Editing a minibinder against YjaZ

The target is protein YjaZ from Gammaproteobacteria: MKQEVEKWRPFGHPDGDIRDLSFLDAHQAVYVQHHEGKEPLEYRFWVTYSLHCFTKDYEHQTNEEKQSLMYHAPKESRPFCQHRYNLARTHLKRTILALPESNVIHAGYGSYAVIEVDLDGGDKAFYFVAFRAFREKKKLRLHVTSAYPISEKQKGKSVKFFTIAYNLLRNKQLPQPSK

The starting design is a 68-residue minibinder: MTNEEKLKKIILELLYPDLTKEEIEEYSAAFEALIAEYKKTGNEDMAEYLKDMFTDALHEAEDRAEEQ

Backbone model:
């Protein structure tokens, strides 16, 4: 989608330091599926990340606190979240690049999630990553909508990433709404 | 249908092509009312996920409607 952010400008944090966000810049991901006795299939995705991957609107923050943390993106503004930033910097791109080896679950039509374990500390031991996978004209797209810690694994029916990718390559249609 | 299932359905319906601005507004209002009720169940992680997906779908629907 041309409306998604391709390059994230750094955030000037009120503590005086600059938070680089270029690790969330849009990028290509190429996944190769091997089959015994067959030509490998190559899936080339254009990957984008939502503002929500590093922002959080906490109810306990005052308006003054939120304004000091506000990150302004083209379609919305949300308060910068150091905790989400730290987790995304450490885990998010690796999680996306490892999708073929991950336990991907259905989260809705066209939406999927991966839940990583081994977050250190706290009562939220899992890193939840949700994404949409879709075809836009002749380009495969992967848009990460959520990336944050959770306390319990979200239950869902498993699906292999290459099944998702193959269906998109075959130009299968998104489910139609019931109207 | 559970409230969770209703919320997911609205997100899916926002992804339908050729929605009018009025239809988008109707779906958005329905989502906001249901998510407020859903939050009372205490499942904050699912509520945040649903809001993230809704925001993404809403922005895409608004973009498509503006291109018409």

The site lies largely on YjaZ's strands and loops. It offers nonpolar side chains such as Phe128, Ala130 and Tyr148, histidines at 52 and 143, and the positive charges of Lys56, Lys75, Arg84 and Arg132. The binder meets it mainly with helix 3. Every structure and change in binding described here is computed, and none is measured. Edits are always to the binder, and each round is compared with the current lead, initially the starting design.

Round 1. What does E48S do? Glu48, on helix 3, forms salt bridges with the target's Lys56 and Arg84 and rests against Tyr148. Result: predicted affinity decreases sharply, and the variant has no reliable placement. Serine is short and neutral, so it probably leaves both positive charges without their partner.

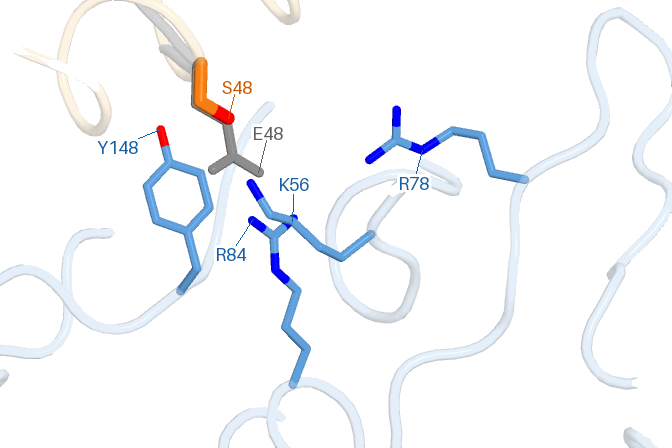
E48S overlaid on the earlier pose near target Lys56, Arg84 and Tyr148, with the old side chain gray, the new one orange and target residues blue. Throughout, dashed lines are the polar contacts of just the one model drawn; the text goes by what most predictions agree on, which may be fewer bonds.

Round 2. How do Y16H, E48Y and D63L fare together? Tyr16, on helix 1, has no consistent target contact. Glu48 holds its two salt bridges, and Asp63, far along helix 3, pairs with the target's Lys75 and touches Gln3. Result: the variant ranks far lower, with an uncertain pose. Removing two acids that face positive charges is a plausible cause, though their shares cannot be separated.

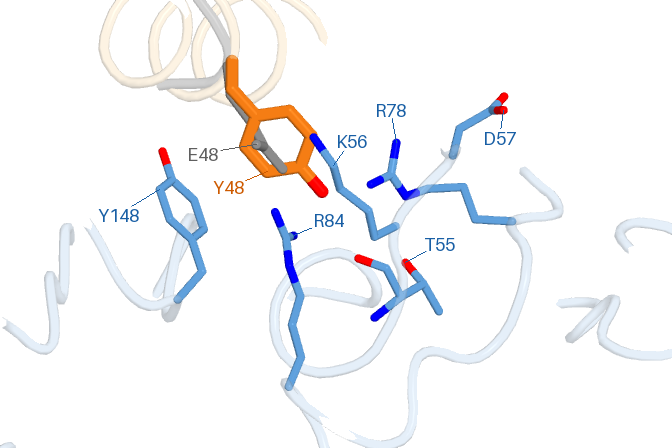
E48Y overlaid on the earlier pose near target Lys56, Arg84 and Tyr148.

Round 3. What about Y16W, E48D and D56Y? Besides Tyr16 and Glu48, this changes Asp56 on helix 3, which pairs with the target's Arg132, hydrogen-bonds to His143 and touches Thr145, but lies near the like-charged Glu4. Result: the design is predicted to bind more weakly, and its position is unresolved. Aspartate keeps the charge at 48 with less reach, while tyrosine removes it at 56; either could matter.

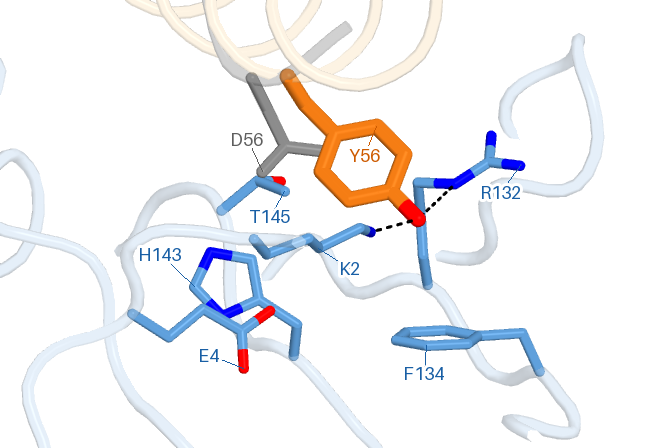
D56Y with target Glu4, Arg132, His143 and Thr145.

Round 4. What follows from D52T? Asp52, midway along helix 3, hydrogen-bonds to the target's His52 and Ser146. Result: the calculation strongly disfavors it and finds no dependable pose. Threonine's single hydroxyl probably cannot replace a carboxylate serving two partners.

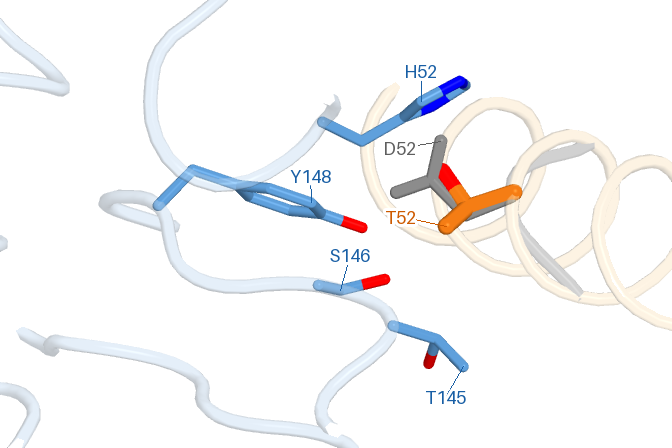
D52T overlaid on the earlier pose near target His52 and Ser146.

Round 5. How does D56A fare alone? Asp56 sits between attraction to the target's Arg132 and repulsion from the target's Glu4. Result: it comes out behind in the prediction, without a settled pose. The salt bridge and the hydrogen bond to target His143 seem to be worth more than relief from that repulsion.

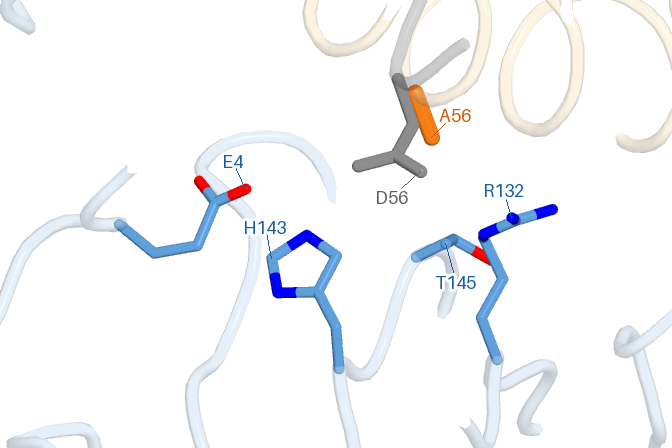
D56A with target Glu4, Arg132 and His143.

Round 6. What happens with D45Y, Y49F and D52L? On helix 3, Asp45 touches the target's Ile150 and hydrogen-bonds to the Ser151 backbone. Tyr49 lies against target Ala107, Phe128 and Ala130 and hydrogen-bonds to the Ala107 backbone, while Asp52 bonds to target His52 and Ser146. Result: predicted affinity decreases greatly, and no trustworthy pose emerges. Leucine cannot make Asp52's hydrogen bonds, which may suffice as an explanation, but no edit is isolated here.

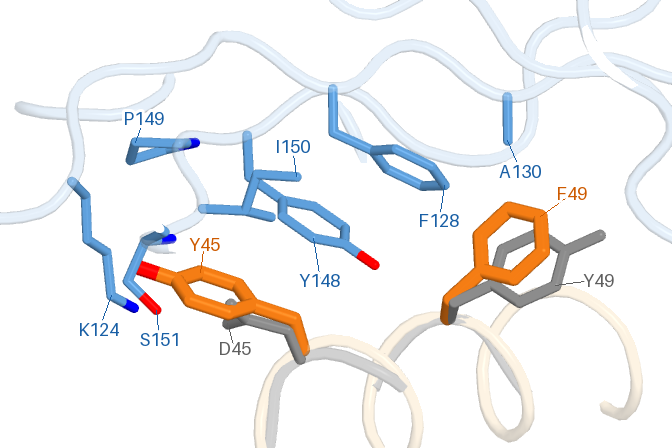
Y49F and D45Y overlaid on the earlier pose near target Phe128, Ala130, Ile150 and Ser151.

Round 7. What do D52N, D56S and E60V do? Asp52 bonds to the target's His52 and Ser146, while Asp56 and Glu60, a helical turn apart, both pair with its Arg132. Result: the variant ranks much lower and cannot be placed with confidence. Stripping three acids from one helix face likely dismantles its polar network.

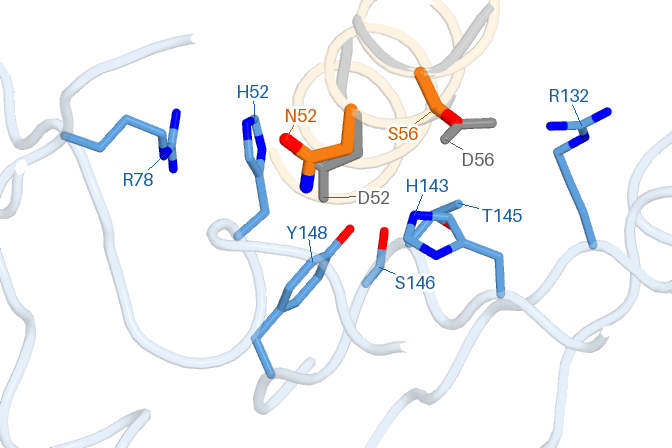
D52N and D56S overlaid on the earlier pose near target His52, Arg132, His143 and Ser146.

Round 8. How does the binder take Y16W, D45W and T55Q? Tyr16 has no regular partner, Asp45 meets the target's Ile150 and Ser151, and Thr55, on helix 3, leans on the target's His52. Result: it is disfavored by the calculation, with its pose in doubt. All three side chains grow, so crowding is possible, but the responsible edit is unknown.

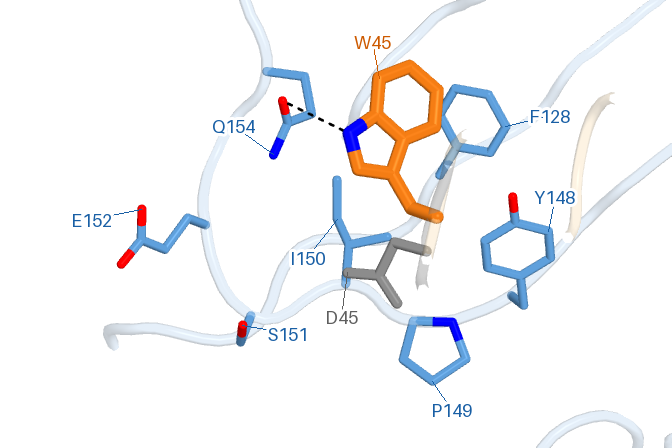
D45W with target Tyr148, Ile150 and Ser151.

Round 9. What comes of L15V, Y49D and D63Q? Leu15, on helix 1, makes no lasting target contact. Tyr49 fills the patch at the target's Phe128 and Ala130, and Asp63 pairs with its Lys75. Result: the design is predicted to bind far more weakly, in no clear orientation. A charge replacing a ring on a nonpolar patch is a likely cost, though the other edits may contribute.

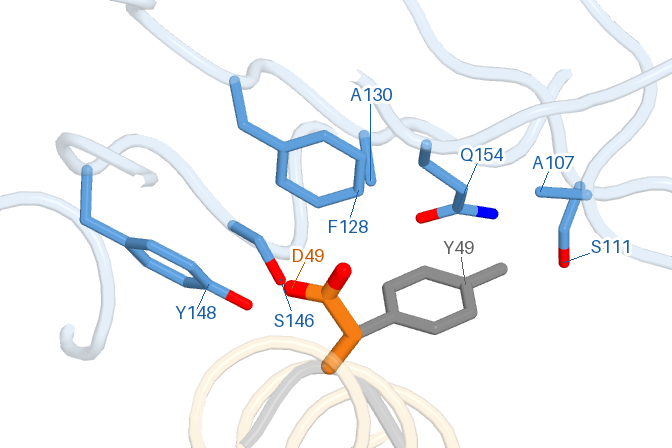
Y49D overlaid on the earlier pose near target Ala107, Phe128 and Ala130.

Round 10. What is the effect of T55R? Thr55 touches only the target's His52. Result: the variant falls far behind in the prediction, with no firm placement. A long, positive side chain may crowd that histidine or disturb its bond to the binder's Asp52.

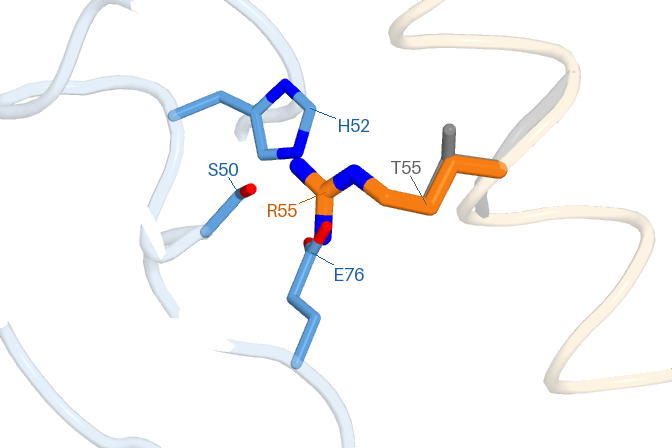
T55R overlaid on the earlier pose near target His52 and Glu76.

Round 11. Where do L19P, E48A and D52N lead? Leu19 sits in a loop without a stable target contact. Glu48 pairs with the target's Lys56 and Arg84, and Asp52 bonds to its His52 and Ser146. Result: predicted affinity decreases steeply, and the pose is unreliable. This fits the single edits at 48 and 52, although proline could also reshape the loop.

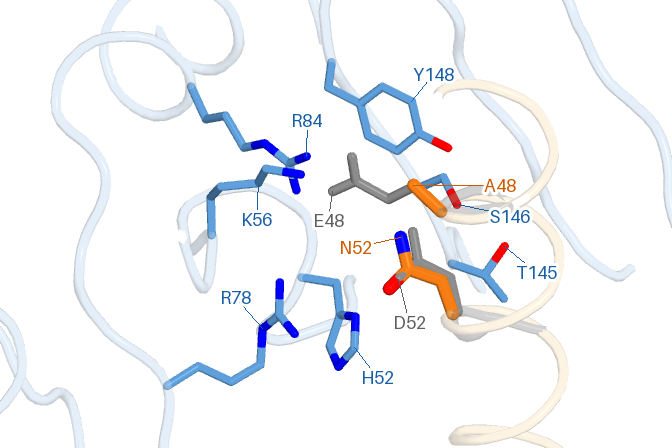
D52N and E48A overlaid on the earlier pose near target His52, Lys56, Arg84 and Ser146.

Round 12. What does H59M change? His59, on helix 3, lies against the target's Lys75 and Glu76. Result: it ranks lower, and its docking is uncertain. A polar ring may suit these charged neighbors better than a flexible, nonpolar chain.

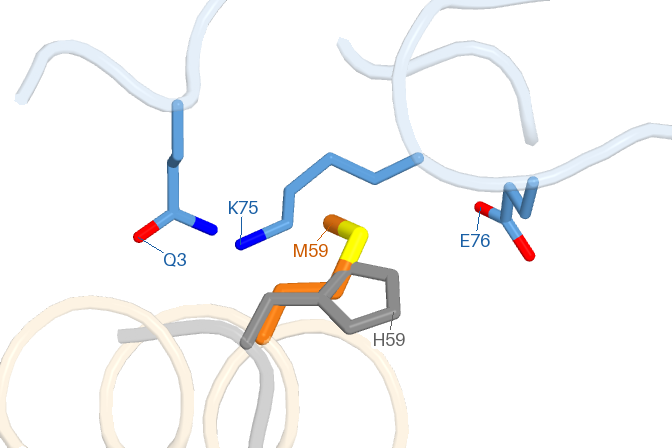
H59M with target Lys75 and Glu76.

Round 13. How do K9S, D45E and T55D compare? Lys9, on helix 1, has no persistent target contact. Asp45 bonds to the backbone of the target's Ser151, and Thr55 touches its His52. Result: the calculation heavily disfavors the set and gives no convincing pose. A longer acid at 45 or a new charge at 55 could upset the fit, but neither is tested alone.

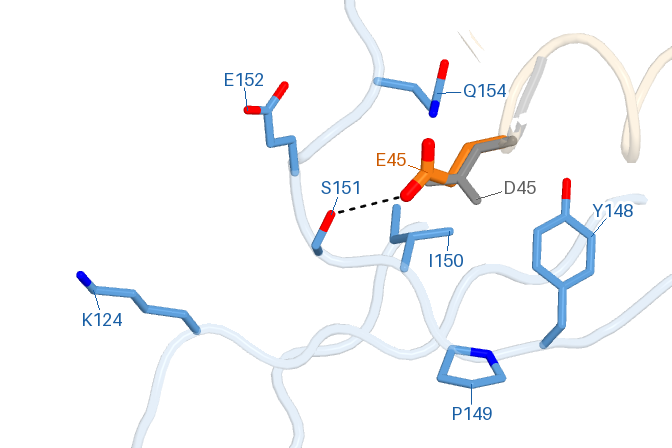
D45E with target Tyr148, Ile150 and Ser151.

Round 14. What about L15D? Leu15 has no consistent partner on the target. Result: the variant is predicted to bind much more weakly, with no well-defined pose. The contacts do not explain this. Aspartate might destabilize helix 1 or its packing within the binder.

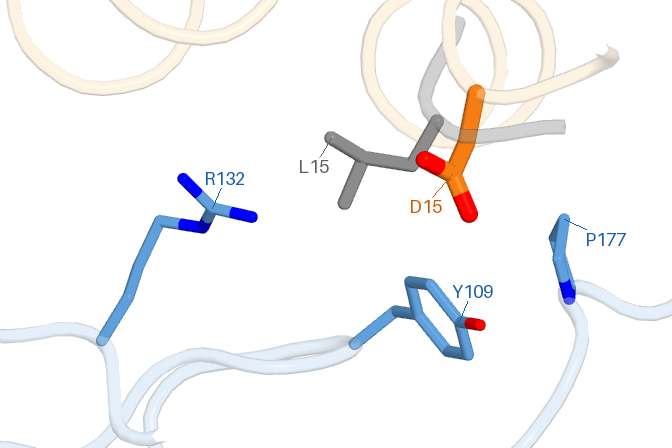
L15D with target Tyr109, Arg132 and Pro177.

Round 15. What does Y49F do alone? Tyr49 rests on the target's Ala107, Phe128 and Ala130, with hydrogen bonds to the Ala107 backbone and, through its own backbone, to Tyr148. Result: predicted affinity increases greatly, and this becomes the current lead. Phe49 keeps the packing and the Tyr148 bond but loses the bond to Ala107, while the binder's Asp56 gains a salt bridge with target Lys2. The hydroxyl perhaps costs more to bury than its bond repays. The loss in round 6 therefore probably comes from the accompanying edits.

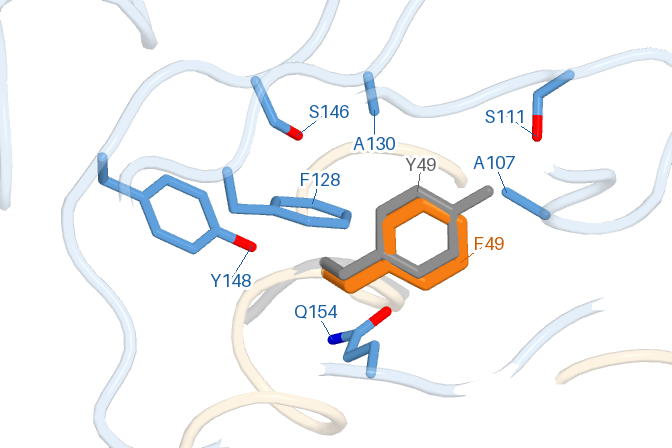
Y49F with target Ala107, Phe128, Ala130 and Tyr148.

Round 16. With Phe49 carried forward, what do L12M, D45Y and E48A do? Leu12, on helix 1, touches the target's Tyr109, Asp45 sits by its Ile150, and Glu48 still pairs with its Lys56 and Arg84. Result: the variant ranks far below the current lead and lacks a credible pose. Losing Glu48's salt bridges is again a likely factor, though not an isolated one.

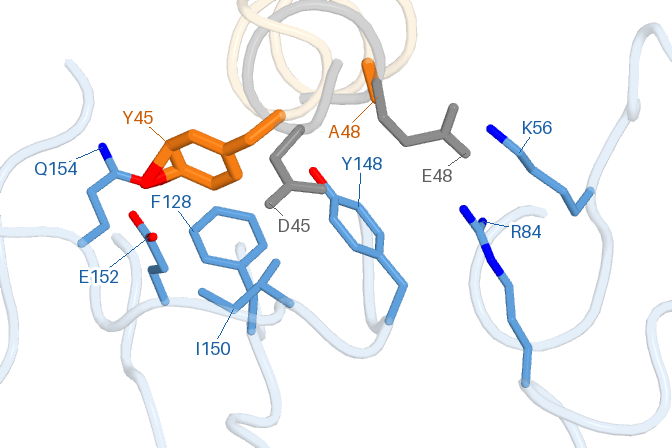
D45Y and E48A with target Lys56, Arg84, Tyr148 and Ile150.

Round 17. What follows from P17Q, E32K and M46W? Pro17 is in a loop, Glu32 on helix 2 and Met46 on helix 3, and none regularly touches the target. Result: the design is predicted to bind more tightly, and all three edits are kept. Trp46 packs against the target's Gln154, while Gln17 and Lys32 make no sustained contact. On helix 1, the binder's Glu4 now hydrogen-bonds to target Tyr109, Lys8 bonds to the Gly108 backbone, and Leu15 meets Tyr112. The binder's Met53 loses its contact with target Ser111. The larger ring and a more engaged helix 1 may explain the gain, but no single edit can take the credit.

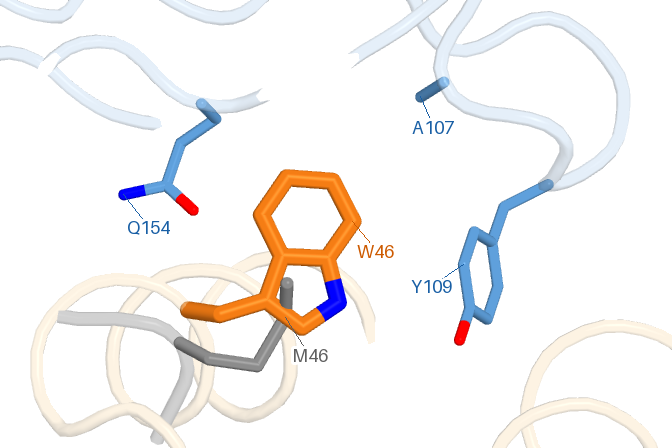
M46W with target Ala107, Tyr109 and Gln154.

The best design overall carries P17Q, E32K, M46W and Y49F, and ranks far above the start, with a confidently predicted interface: MTNEEKLKKIILELLYQDLTKEEIEEYSAAFKALIAEYKKTGNEDWAEFLKDMFTDALHEAEDRAEEQ

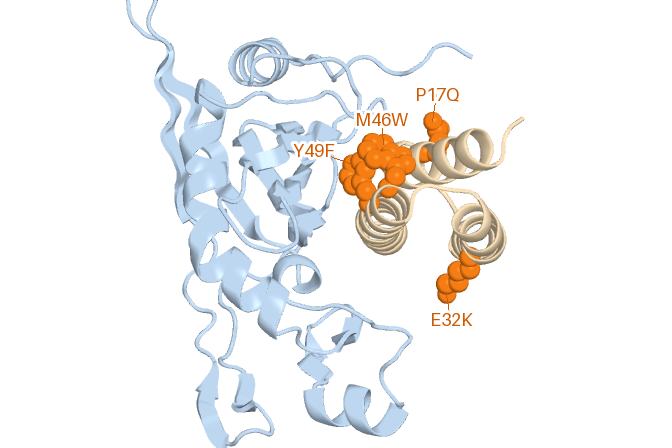
The whole final complex, with the target pale blue, the binder pale orange and side chains that differ from the start as orange spheres.

What does this target want? The predictions favor an acidic helix 3 surrounding a nonpolar anchor, with phenylalanine at 49 on the target's Ala107, Val114, Phe128 and Ala130. They favor the binder's Glu48 for target Lys56 and Arg84, Asp52 for target His52 and Ser146, and Asp56 for target Arg132 and Lys2. The binder's Thr55, His59 and Leu15 are also preferred to the single replacements tried.

With less certainty, since they change only in combination, the predictions support keeping the binder's Asp45, Glu60 and Asp63 and adding Trp46. In the final model, the binder's Ile11, Leu12, Leu15, Leu50 and Met53 also provide nonpolar cover for the target's Tyr109 and Tyr112.

The predictions argue against neutralizing the acids at 48, 52 and 56, placing arginine at 55, or putting aspartate at 15 and probably 49. They also show that an edit from a losing combination can be favored on its own.